The target is a carboxypeptidase regulatory-like domain-containing protein from Planctomycetia, possibly just one domain of it.

Target sequence: MVCGCGPKAPYDLAPVSGVVTLDGEPLAGGVVSFQPRADGDVAPGPGSTGRCDKSGQFTLQTIKGEPGAVVGAHHVRIYSHSSDQPVASDDDRAGAPRERVPARYNYQSDLTADVPAAGIEQLQYDLKTEASGDES

Starting nanobody, numbered sequentially along the chain: EVQLVESGGGLVQAGGSLRLSCVASGIDLRFAVLAWYRQPPGNERDWVATIFFEETVYADSVKGRFTVSRDNAKNTLYLQMNSLEPEDTATYYCWDRFNKIWGQGTLVTVSS

Predicted complex (target, then binder):
Amino acid sequence: MVCGCGPKAPYDLAPVSGVVTLDGEPLAGGVVSFQPRADGDVAPGPGSTGRCDKSGQFTLQTIKGEPGAVVGAHHVRIYSHSSDQPVASDDDRAGAPRERVPARYNYQSDLTADVPAAGIEQLQYDLKTEASGDES
Amino acid sequence: EVQLVESGGGLVQAGGSLRLSCVASGIDLRFAVLAWYRQPPGNERDWVATIFFEETVYADSVKGRFTVSRDNAKNTLYLQMNSLEPEDTATYYCWDRFNKIWGQGTLVTVSS
């Protein structure tokens, strides 16, 4: 061992699974991304992803393909990714899949998760295309 | 349909550099988990590197010499290979984890 505050400690991984719905319907083919948050000057470890099956259920693997996600806090992003059909538009975007999940759950996401050492088997993400109706 | 097409392989002397390209169609690379693999002559296919969003990871044998990047506007994944050694001789493949699709490969030969 090189020193008392030496290289980043080995990552602890824990199993993570759950389900995603969009407006009450399973988000089949969706992608869930967990990105571990940095804690000070400590490198946060690898991100994890999972693809939702036909029931909207996902199980995470690290970017290296290891089951689970790093123990600790994560920033979460969720994408529809799959499309039954490309939508051609007047913008000449033929063939590109259309994102069905609102930006507040992906590009502008403030979703978080805290992965305990024991893991999580019952994460639930109930996404809505319509905003909650809160006024600010 | 999903397709991956690698290019940029060729013959290079040891110590040289080469950049491989993988052009994707039928997917949006921004949301894909993409990897480079290589198969040395007479050997099994070995993992080289993986990219998802801005996160990259590398096999120990190529760290510091190889860099993965992508150009989302061109839907193209790149592998920059520097300080090439004869042991890097292989057919290099692009892999899409979600669709389980391989490219056809591009041959890199490093002569001593």
């Amino acid at each position: 061992m090189v020193c008392g505050c030496g290289p980043k400690a080995p990552y602890d991984l824990a199993p993570v699974s759950g389900v995603v719905t969009l407006d009450g319907e399973p988000l089949a083919g969706g992608v869930v991304s967990f990105q571990p948050r940095a804690d000070g000057d400590v490198a946060p470890g690898p991100g994890s992803t999972g693809r939702c099956d036909k029931s909207g259920q996902f199980t995470l693997q690290t970017i290296k393909g290891e089951p689970g996600a790093v123990v600790g806090a994560h920033h979460v992003r969720i994408y529809s990714h799959s499309s039954d059909q490309p939508v051609a538009s007047d913008d000449d975007r033929a063939g590109a899949p259309r994102e069905r999940v609102p930006a507040r759950y992906n590009y502008q996401s403030d979703l978080t998760a805290d992965v305990p050492a024991a893991g999580i088997e019952q994460l639930q993400y109930d996404l809505k295309t319509e905003a909650s109706g809160d006024e600010s | 349909e999903v397709q991956l097409v690698e290019s940029g392989g060729g013959l290079v002397q040891a110590g040289g550099s080469l950049r491989l390209s993988c052009v994707a169609s039928g997917i949006d690379l921004r949301f894909a988990v993409l990897a480079w693999y290589r198969q040395p002559p007479g050997n099994e296919r070995d993992w080289v590197a993986t990219i998802f969003f801005e996160e990259t990871v590398y096999a120990d044998s190529v760290k510091g010499r190889f860099t993965v990047s992508r150009d989302n506007a061109k839907n193209t994944l790149y592998l920059q290979m520097n300080s090439l050694e004869p042991e890097d001789t292989a057919t290099y493949y692009c892999w899409d984890r979600f669709n389980k699709i391989w490219g056809q490969g591009t041959l890199v030969t490093v002569s001593s």

All structures and changes in binding described here are computed predictions, not experimental observations.

## Leucine at 52

What does Phe52Leu do in the binder's CDR2? The mutant ranks worse, and the starting design remains the current lead. Phe52 lies against the target's Ser33, Thr49 and Ile63, whereas with leucine the binder cannot be placed reliably. A broad, flat ring probably covers this surface better than a smaller, branched side chain.

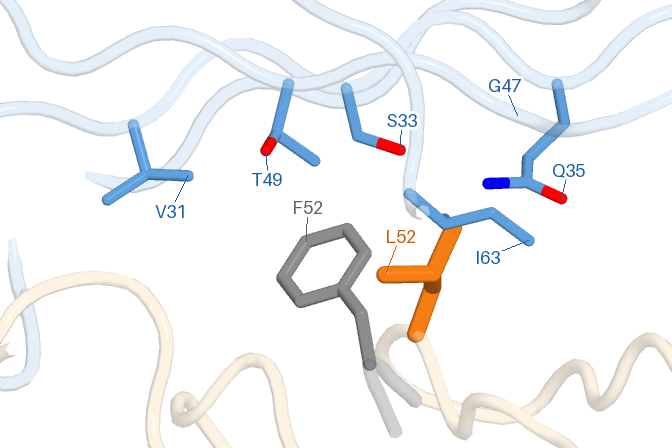
Phe52Leu near the target's Ser33, Thr49 and Ile63, with the old side chain gray, the new one orange and target residues blue. In every panel, a dashed line is a polar contact in that particular model; the description keeps to bonds found in a majority of the models.

## Positions 30 and 57

How does Arg30Glu/Val57Ser fare, with one mutation in CDR1 and one in CDR2? Predicted affinity rises sharply, and this mutant becomes the current lead. Residue 30 only grazes the target's Tyr107 before and after, while serine keeps valine's contacts with the target's Ile63 and Lys64. The binder shifts, however, and its Phe52 trades Ile63 for the target's Val31. The charge reversal or the smaller side chain may allow a better fit, but neither can be credited alone.

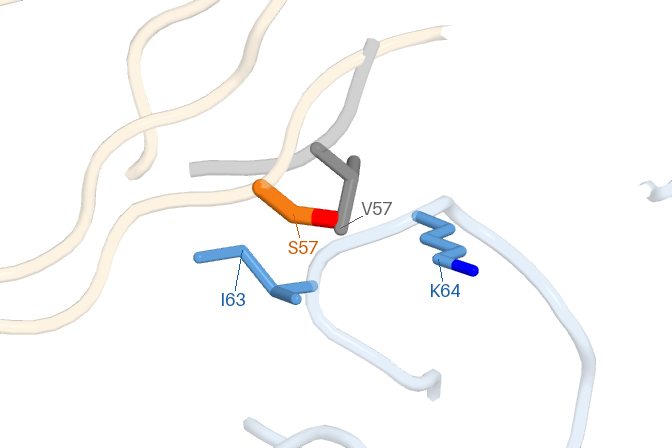
Val57Ser beside the target's Ile63 and Lys64.

## Methionine at 53

What happens when Phe53Met replaces a CDR2 ring with a flexible chain? The predicted effect is positive, and the mutation joins the current lead. Both side chains rest against the target's Tyr79, so no new partner explains the gain. Methionine is still hydrophobic, and it may mold itself to the tyrosine more easily than a rigid ring does.

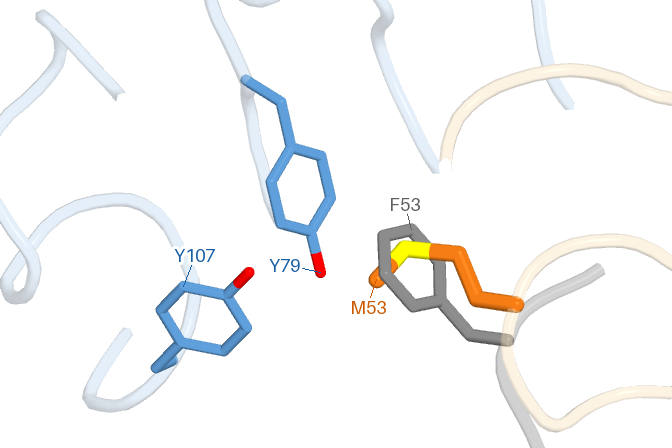
Phe53Met with the target's Tyr79 and Tyr107.

## Tyrosine at 53

And if Met53Tyr puts a ring there again, now with a hydroxyl? The result is a large predicted loss, so methionine stays. Where Met53 meets the target's Tyr79, the mutant has no dependable docking arrangement. Since phenylalanine was accommodated, the extra length or polarity of the hydroxyl is a likely difficulty.

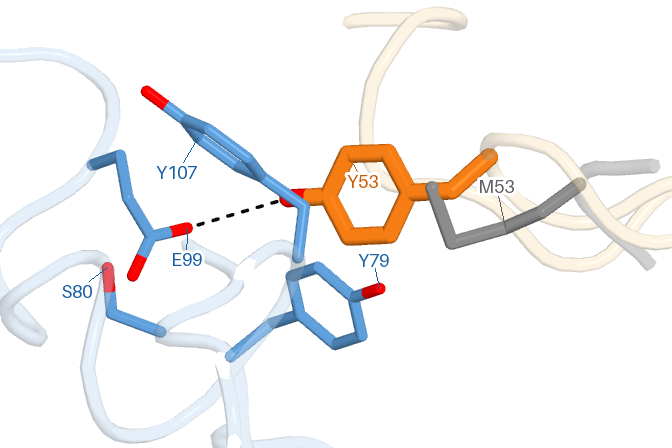
Met53Tyr near the target's Tyr79, Ser80 and Tyr107.

## Tyrosine at 27

How does CDR1 respond to Ile27Tyr? This mutant ranks worse and is set aside. In the current lead, Ile27 sits against the target's Ser83, which tyrosine only brushes. A larger side chain need not make more contact, and this ring may be unable to occupy the space that isoleucine fills.

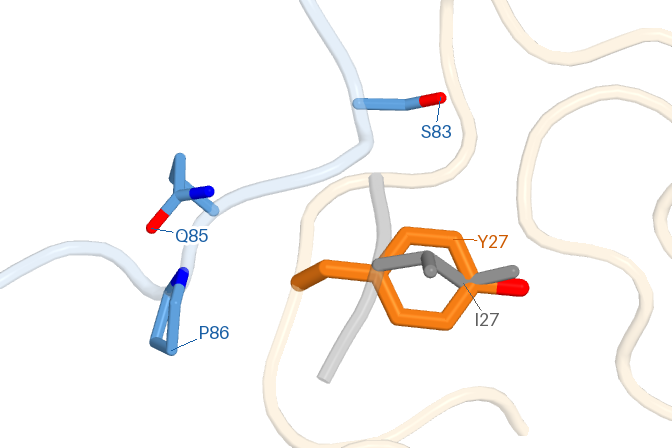
Ile27Tyr with the target's Ser83, Gln85 and Pro86.

## Aspartate at 26

What comes of Gly26Asp, one step earlier in CDR1? Predicted affinity falls steeply, and glycine is kept. Gly26 has a glancing contact with the target's Asp84, and aspartate has an equally faint one with Ala88. These contacts explain little. The loop may need glycine's backbone freedom, or the new negative charge may be unwelcome beside an acidic stretch of the target.

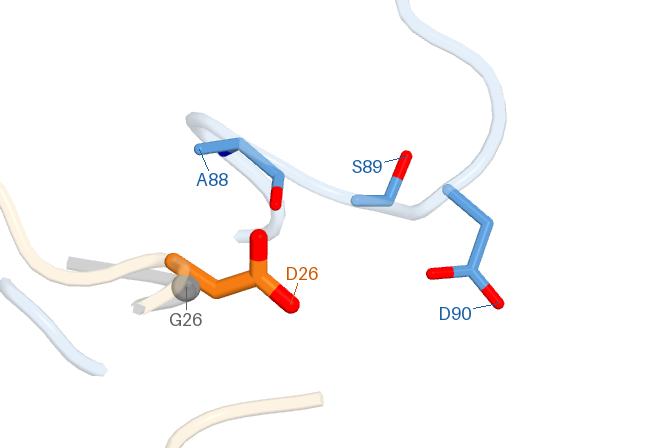
Gly26Asp near the target's Ala88, Ser89 and Asp90, with the earlier binder overlaid on the new pose.

## Threonine at 97

Turning to CDR3, what does Arg97Thr do? The predicted effect is strongly negative, and the current lead stands. Arg97 donates hydrogen bonds to the backbone of the target's Thr62 and Ile63, while the threonine mutant finds no convincing position. Arginine carries several donors at the end of a long chain, and threonine is probably too short to reach the same carbonyl oxygens.

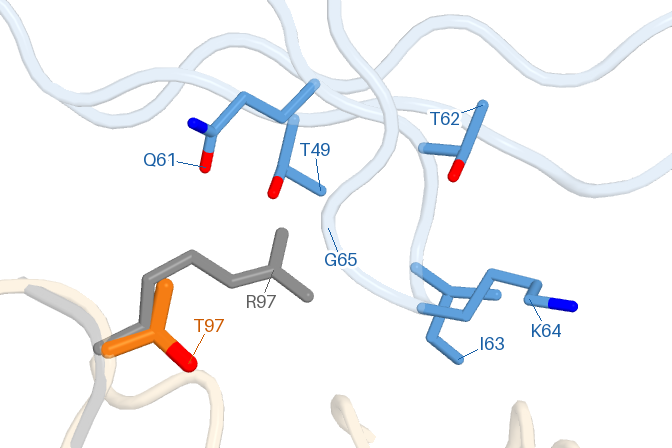
Arg97Thr near the target's Thr62 and Ile63, with the mutant overlaid on the earlier pose.

## Methionine at 31

What about Phe31Met in CDR1? The ranking is essentially unchanged, so the current lead keeps phenylalanine. Either residue nestles against the target's Tyr79 and His81. This suggests that the site needs hydrophobic bulk of about this size, without insisting on an aromatic ring.

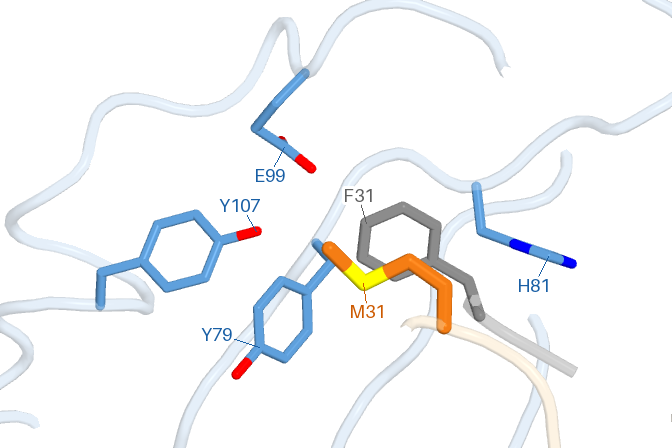
Phe31Met beside the target's Tyr79 and His81.

## Tryptophan at 53

Where does Met53Trp leave the design? It ranks far worse, and methionine again stays. The contact between Met53 and the target's Tyr79 gives way to an uncertain placement of the whole binder. Together with the phenylalanine and tyrosine results, this points to limited room, best used by a slender, flexible side chain.

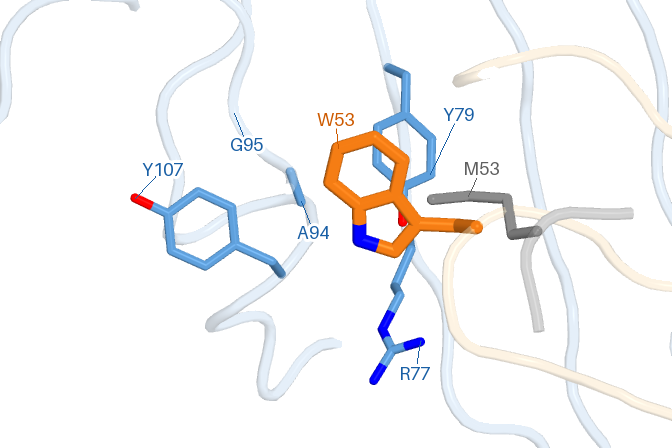
Met53Trp near the target's Arg77, Tyr79 and Tyr107.

## Positions 97 and 99

What follows from Arg97His/Asn99Glu, both in CDR3? There is a large predicted loss, and neither mutation is kept. In the current lead, Arg97 bonds to the target backbone at Thr62 and Ile63, and Asn99 hydrogen-bonds to the target's Arg51. Glutamate might seem a natural partner for that arginine, but the mutant cannot be docked with any certainty. Histidine's shorter reach could be responsible, although the pair leaves glutamate's own effect unknown.

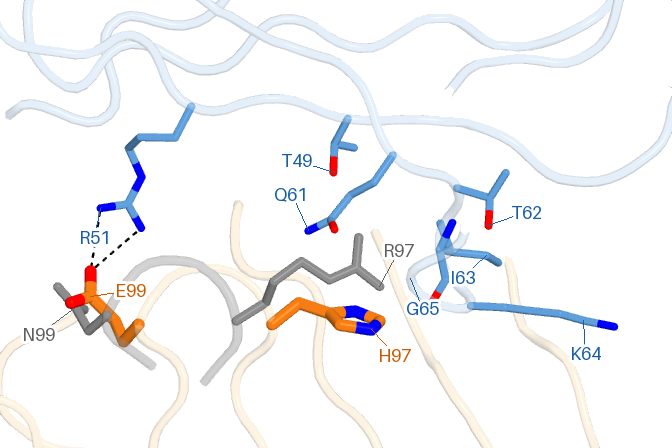
Arg97His/Asn99Glu with the target's Arg51, Thr62 and Ile63.

## Positions 31 and 98

What if Phe31Tyr/Phe98Tyr adds a hydroxyl to a ring in both CDR1 and CDR3? Predicted affinity falls a long way, and both phenylalanines stay. Tyr31 retains the target's Tyr79 and His81 and adds a hydrogen bond to its Tyr107. Tyr98 hydrogen-bonds to the target's Thr49 and the backbone of Gly50, and still touches Arg51. However, it gives up Phe98's packing with the target's Val31 and Gly50 and its backbone hydrogen bond to Arg51. The new bonds may not repay those losses and the cost of shedding water, though either mutation could be at fault.

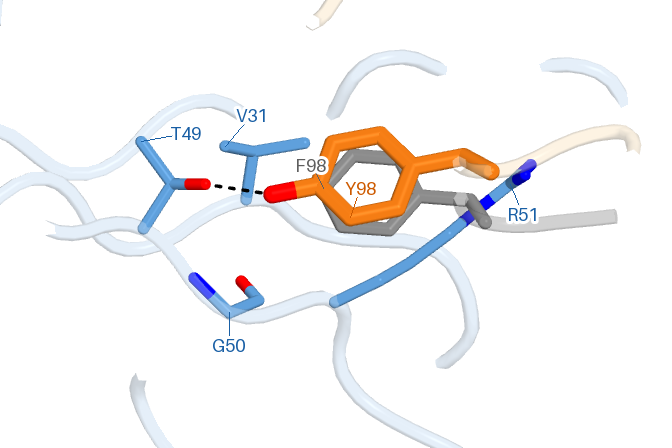
Phe98Tyr among the target's Val31, Thr49, Gly50 and Arg51.

## Isoleucine at 28

How does the hydrophobic swap Asp28Ile play out in CDR1? The mutant ranks much worse and is dropped. Isoleucine makes fuller contact with the target's Ser83 than aspartate's light touch, so the contacts do not account for the result. Aspartate may help shape the loop, or its charge may suit these polar surroundings.

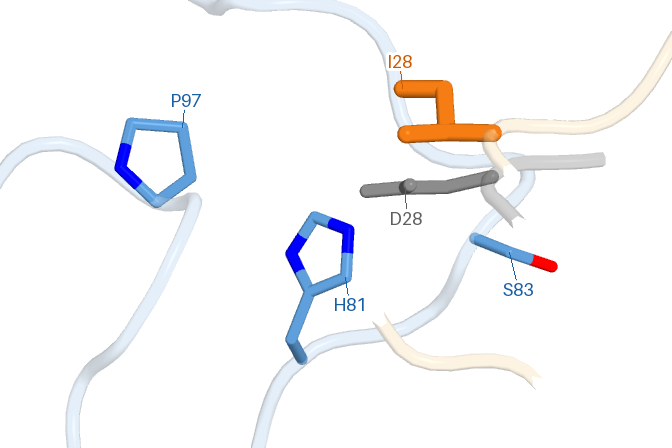
Asp28Ile near the target's His81, Ser83 and Pro97.

## Glutamine at 97

What is the effect of Arg97Gln, which offers an uncharged hydrogen-bond donor? It brings a predicted loss, so arginine remains. Glutamine merely skims the target's Thr49, Gln61, Thr62 and Ile63, without arginine's bonds to the backbone. Elsewhere, binder Glu30 gains a salt bridge to target Arg98, and binder Phe98 reaches target Thr49, but these apparently fail to compensate. The loss is milder than with threonine, perhaps because glutamine is longer.

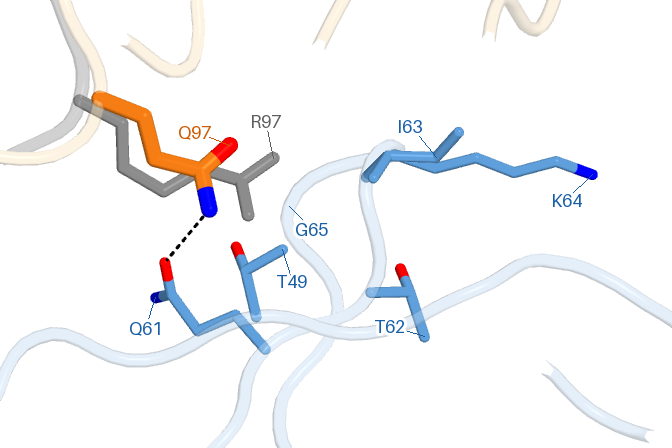
Arg97Gln with the target's Thr49, Gln61, Thr62 and Ile63.

## Positions 30 and 98

How does Glu30Arg/Phe98Val, which restores the original residue 30, compare? The predicted effect is heavily negative, and the current lead is unchanged. Glu30 has only a marginal contact with the target's Tyr107, whereas binder Phe98 covers the target's Val31, Gly50 and Arg51. The mutant has no trustworthy placement. Losing the ring is a plausible cause, but this also undoes half of an earlier favorable pair, so both mutations may contribute.

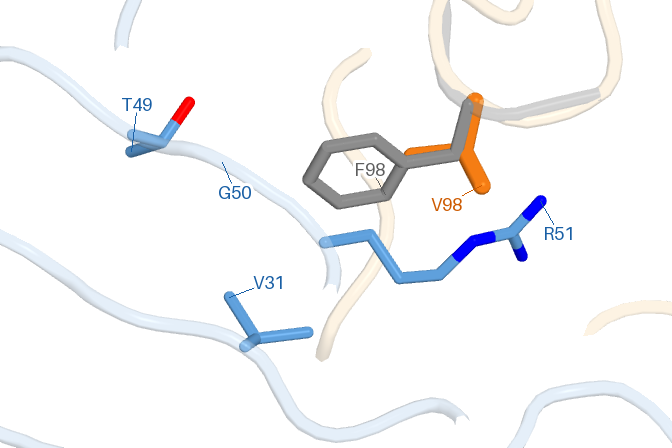
Phe98Val near the target's Val31, Gly50 and Arg51, with the mutant overlaid on the earlier pose.

## Positions 55 and 56

What does Glu55Ser/Thr56Ile do to CDR2? It ranks far worse, and both mutations are discarded. Glu55 hydrogen-bonds to the backbone of the target's Gly47 and leans on Ile63, which binder Thr56 scarcely touches. With both replaced, the arrangement of the complex becomes uncertain. Serine probably lacks the reach for glutamate's two jobs, though isoleucine's part cannot be separated out.

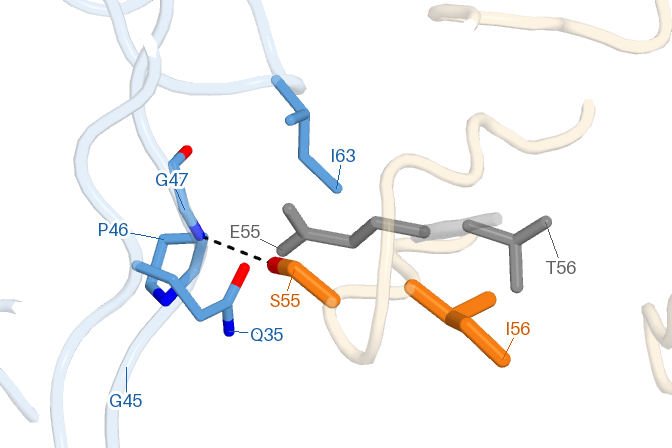
Glu55Ser/Thr56Ile near the target's Pro46, Gly47 and Ile63.

## Alanine at 57

What happens when Ser57Ala removes a hydroxyl from CDR2? Predicted affinity rises, making this mutant the current lead. Serine by this stage contacts only the target's Ile63, while alanine meets both Ile63 and Lys64. A methyl group plausibly suits the isoleucine and the hydrocarbon stem of the lysine, without burying a polar group that has no partner.

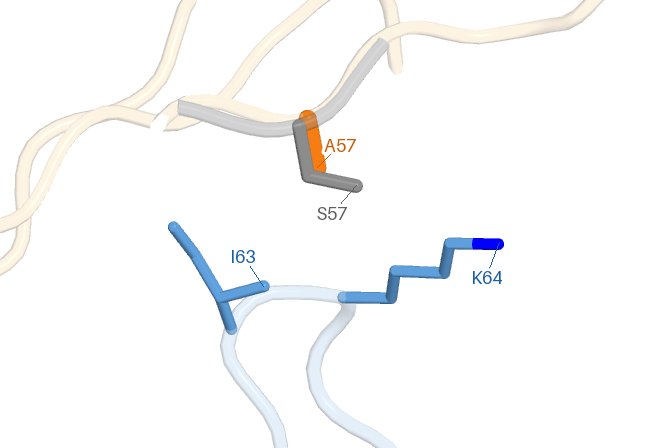
Ser57Ala beside the target's Ile63 and Lys64.

## Valine at 51

How much does Ile51Val, a trim of one carbon in CDR2, matter? It produces a large predicted loss, so isoleucine is retained. Ile51 only just reaches the target's Ile63, and valine has no lasting target contact. Binder Asp28 picks up the target's His81, but binder Ala57 loses Lys64. These distant changes suggest that Ile51 supports the loop from within and so positions other residues.

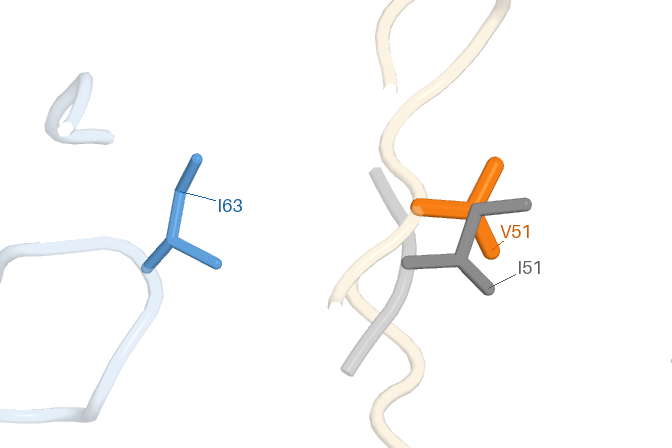
Ile51Val near the target's Ile63.

## Positions 57 and 97

What results from Ala57Asn/Arg97Trp, spanning CDR2 and CDR3? The mutant ranks much worse, and neither mutation is adopted. In the current lead, Ala57 fits against the target's Ile63 and Lys64 while Arg97 bonds to the backbone of Thr62 and Ile63. The mutant lacks a credible docked position. Both mutations alter how the binder meets the same target loop, and although losing arginine fits the earlier pattern, asparagine could contribute too.

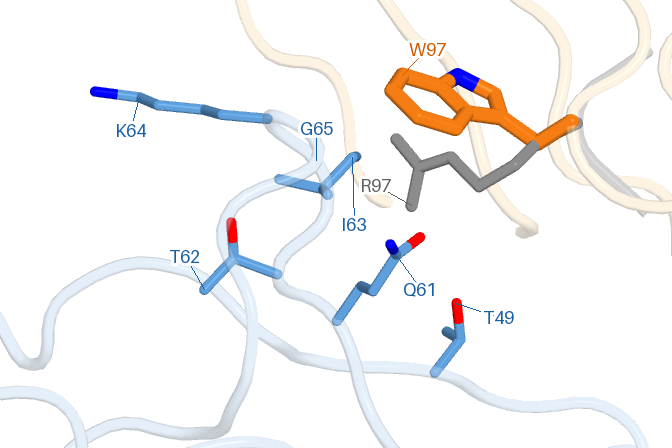
Arg97Trp near the target's Thr62, Ile63 and Lys64, with the mutant overlaid on the earlier pose.

## What the target favors

The best design overall is Arg30Glu/Phe53Met/Val57Ala, which ranks far better than the start and has a confidently predicted interface.

Final sequence: EVQLVESGGGLVQAGGSLRLSCVASGIDLEFAVLAWYRQPPGNERDWVATIFMEETAYADSVKGRFTVSRDNAKNTLYLQMNSLEPEDTATYYCWDRFNKIWGQGTLVTVSS

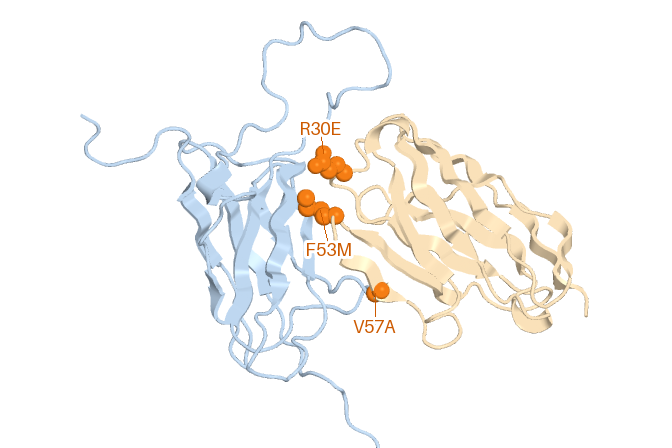
The final complex, with the target pale blue, the binder pale orange and the side chains that differ from the start as orange spheres.

The predictions favor a binder that grips the target's loop from Thr62 to Lys64. Arg97 supplies long-reaching hydrogen bonds to its backbone, while Thr50, Glu55, Ala57 and framework Trp47 surround the target's Ile63 and Lys64. Position 57 does well with a small nonpolar residue, and Glu55 also bonds to the backbone of target Gly47.

On the target's strands, the predictions favor hydrophobic cover: Phe52 over Val31, Ser33 and Thr49, and Phe98 over Val31, Gly50 and Arg51. Binder Asn99 and the backbone of Phe98 add hydrogen bonds to that arginine. The target's Tyr79 is best met by methionine at 53 and either phenylalanine or methionine at 31. At the edge, binder Asp28 touches target Gln85 and forms a salt bridge with target Arg98 in the final model, while Glu30 is retained without proof of its individual worth.

The predictions argue against replacing Arg97, shrinking Phe52, or putting tyrosine or tryptophan at 53. They also favor keeping Gly26, Ile27, Asp28 and Ile51, where modest contact with the target is a poor guide to how much a residue matters.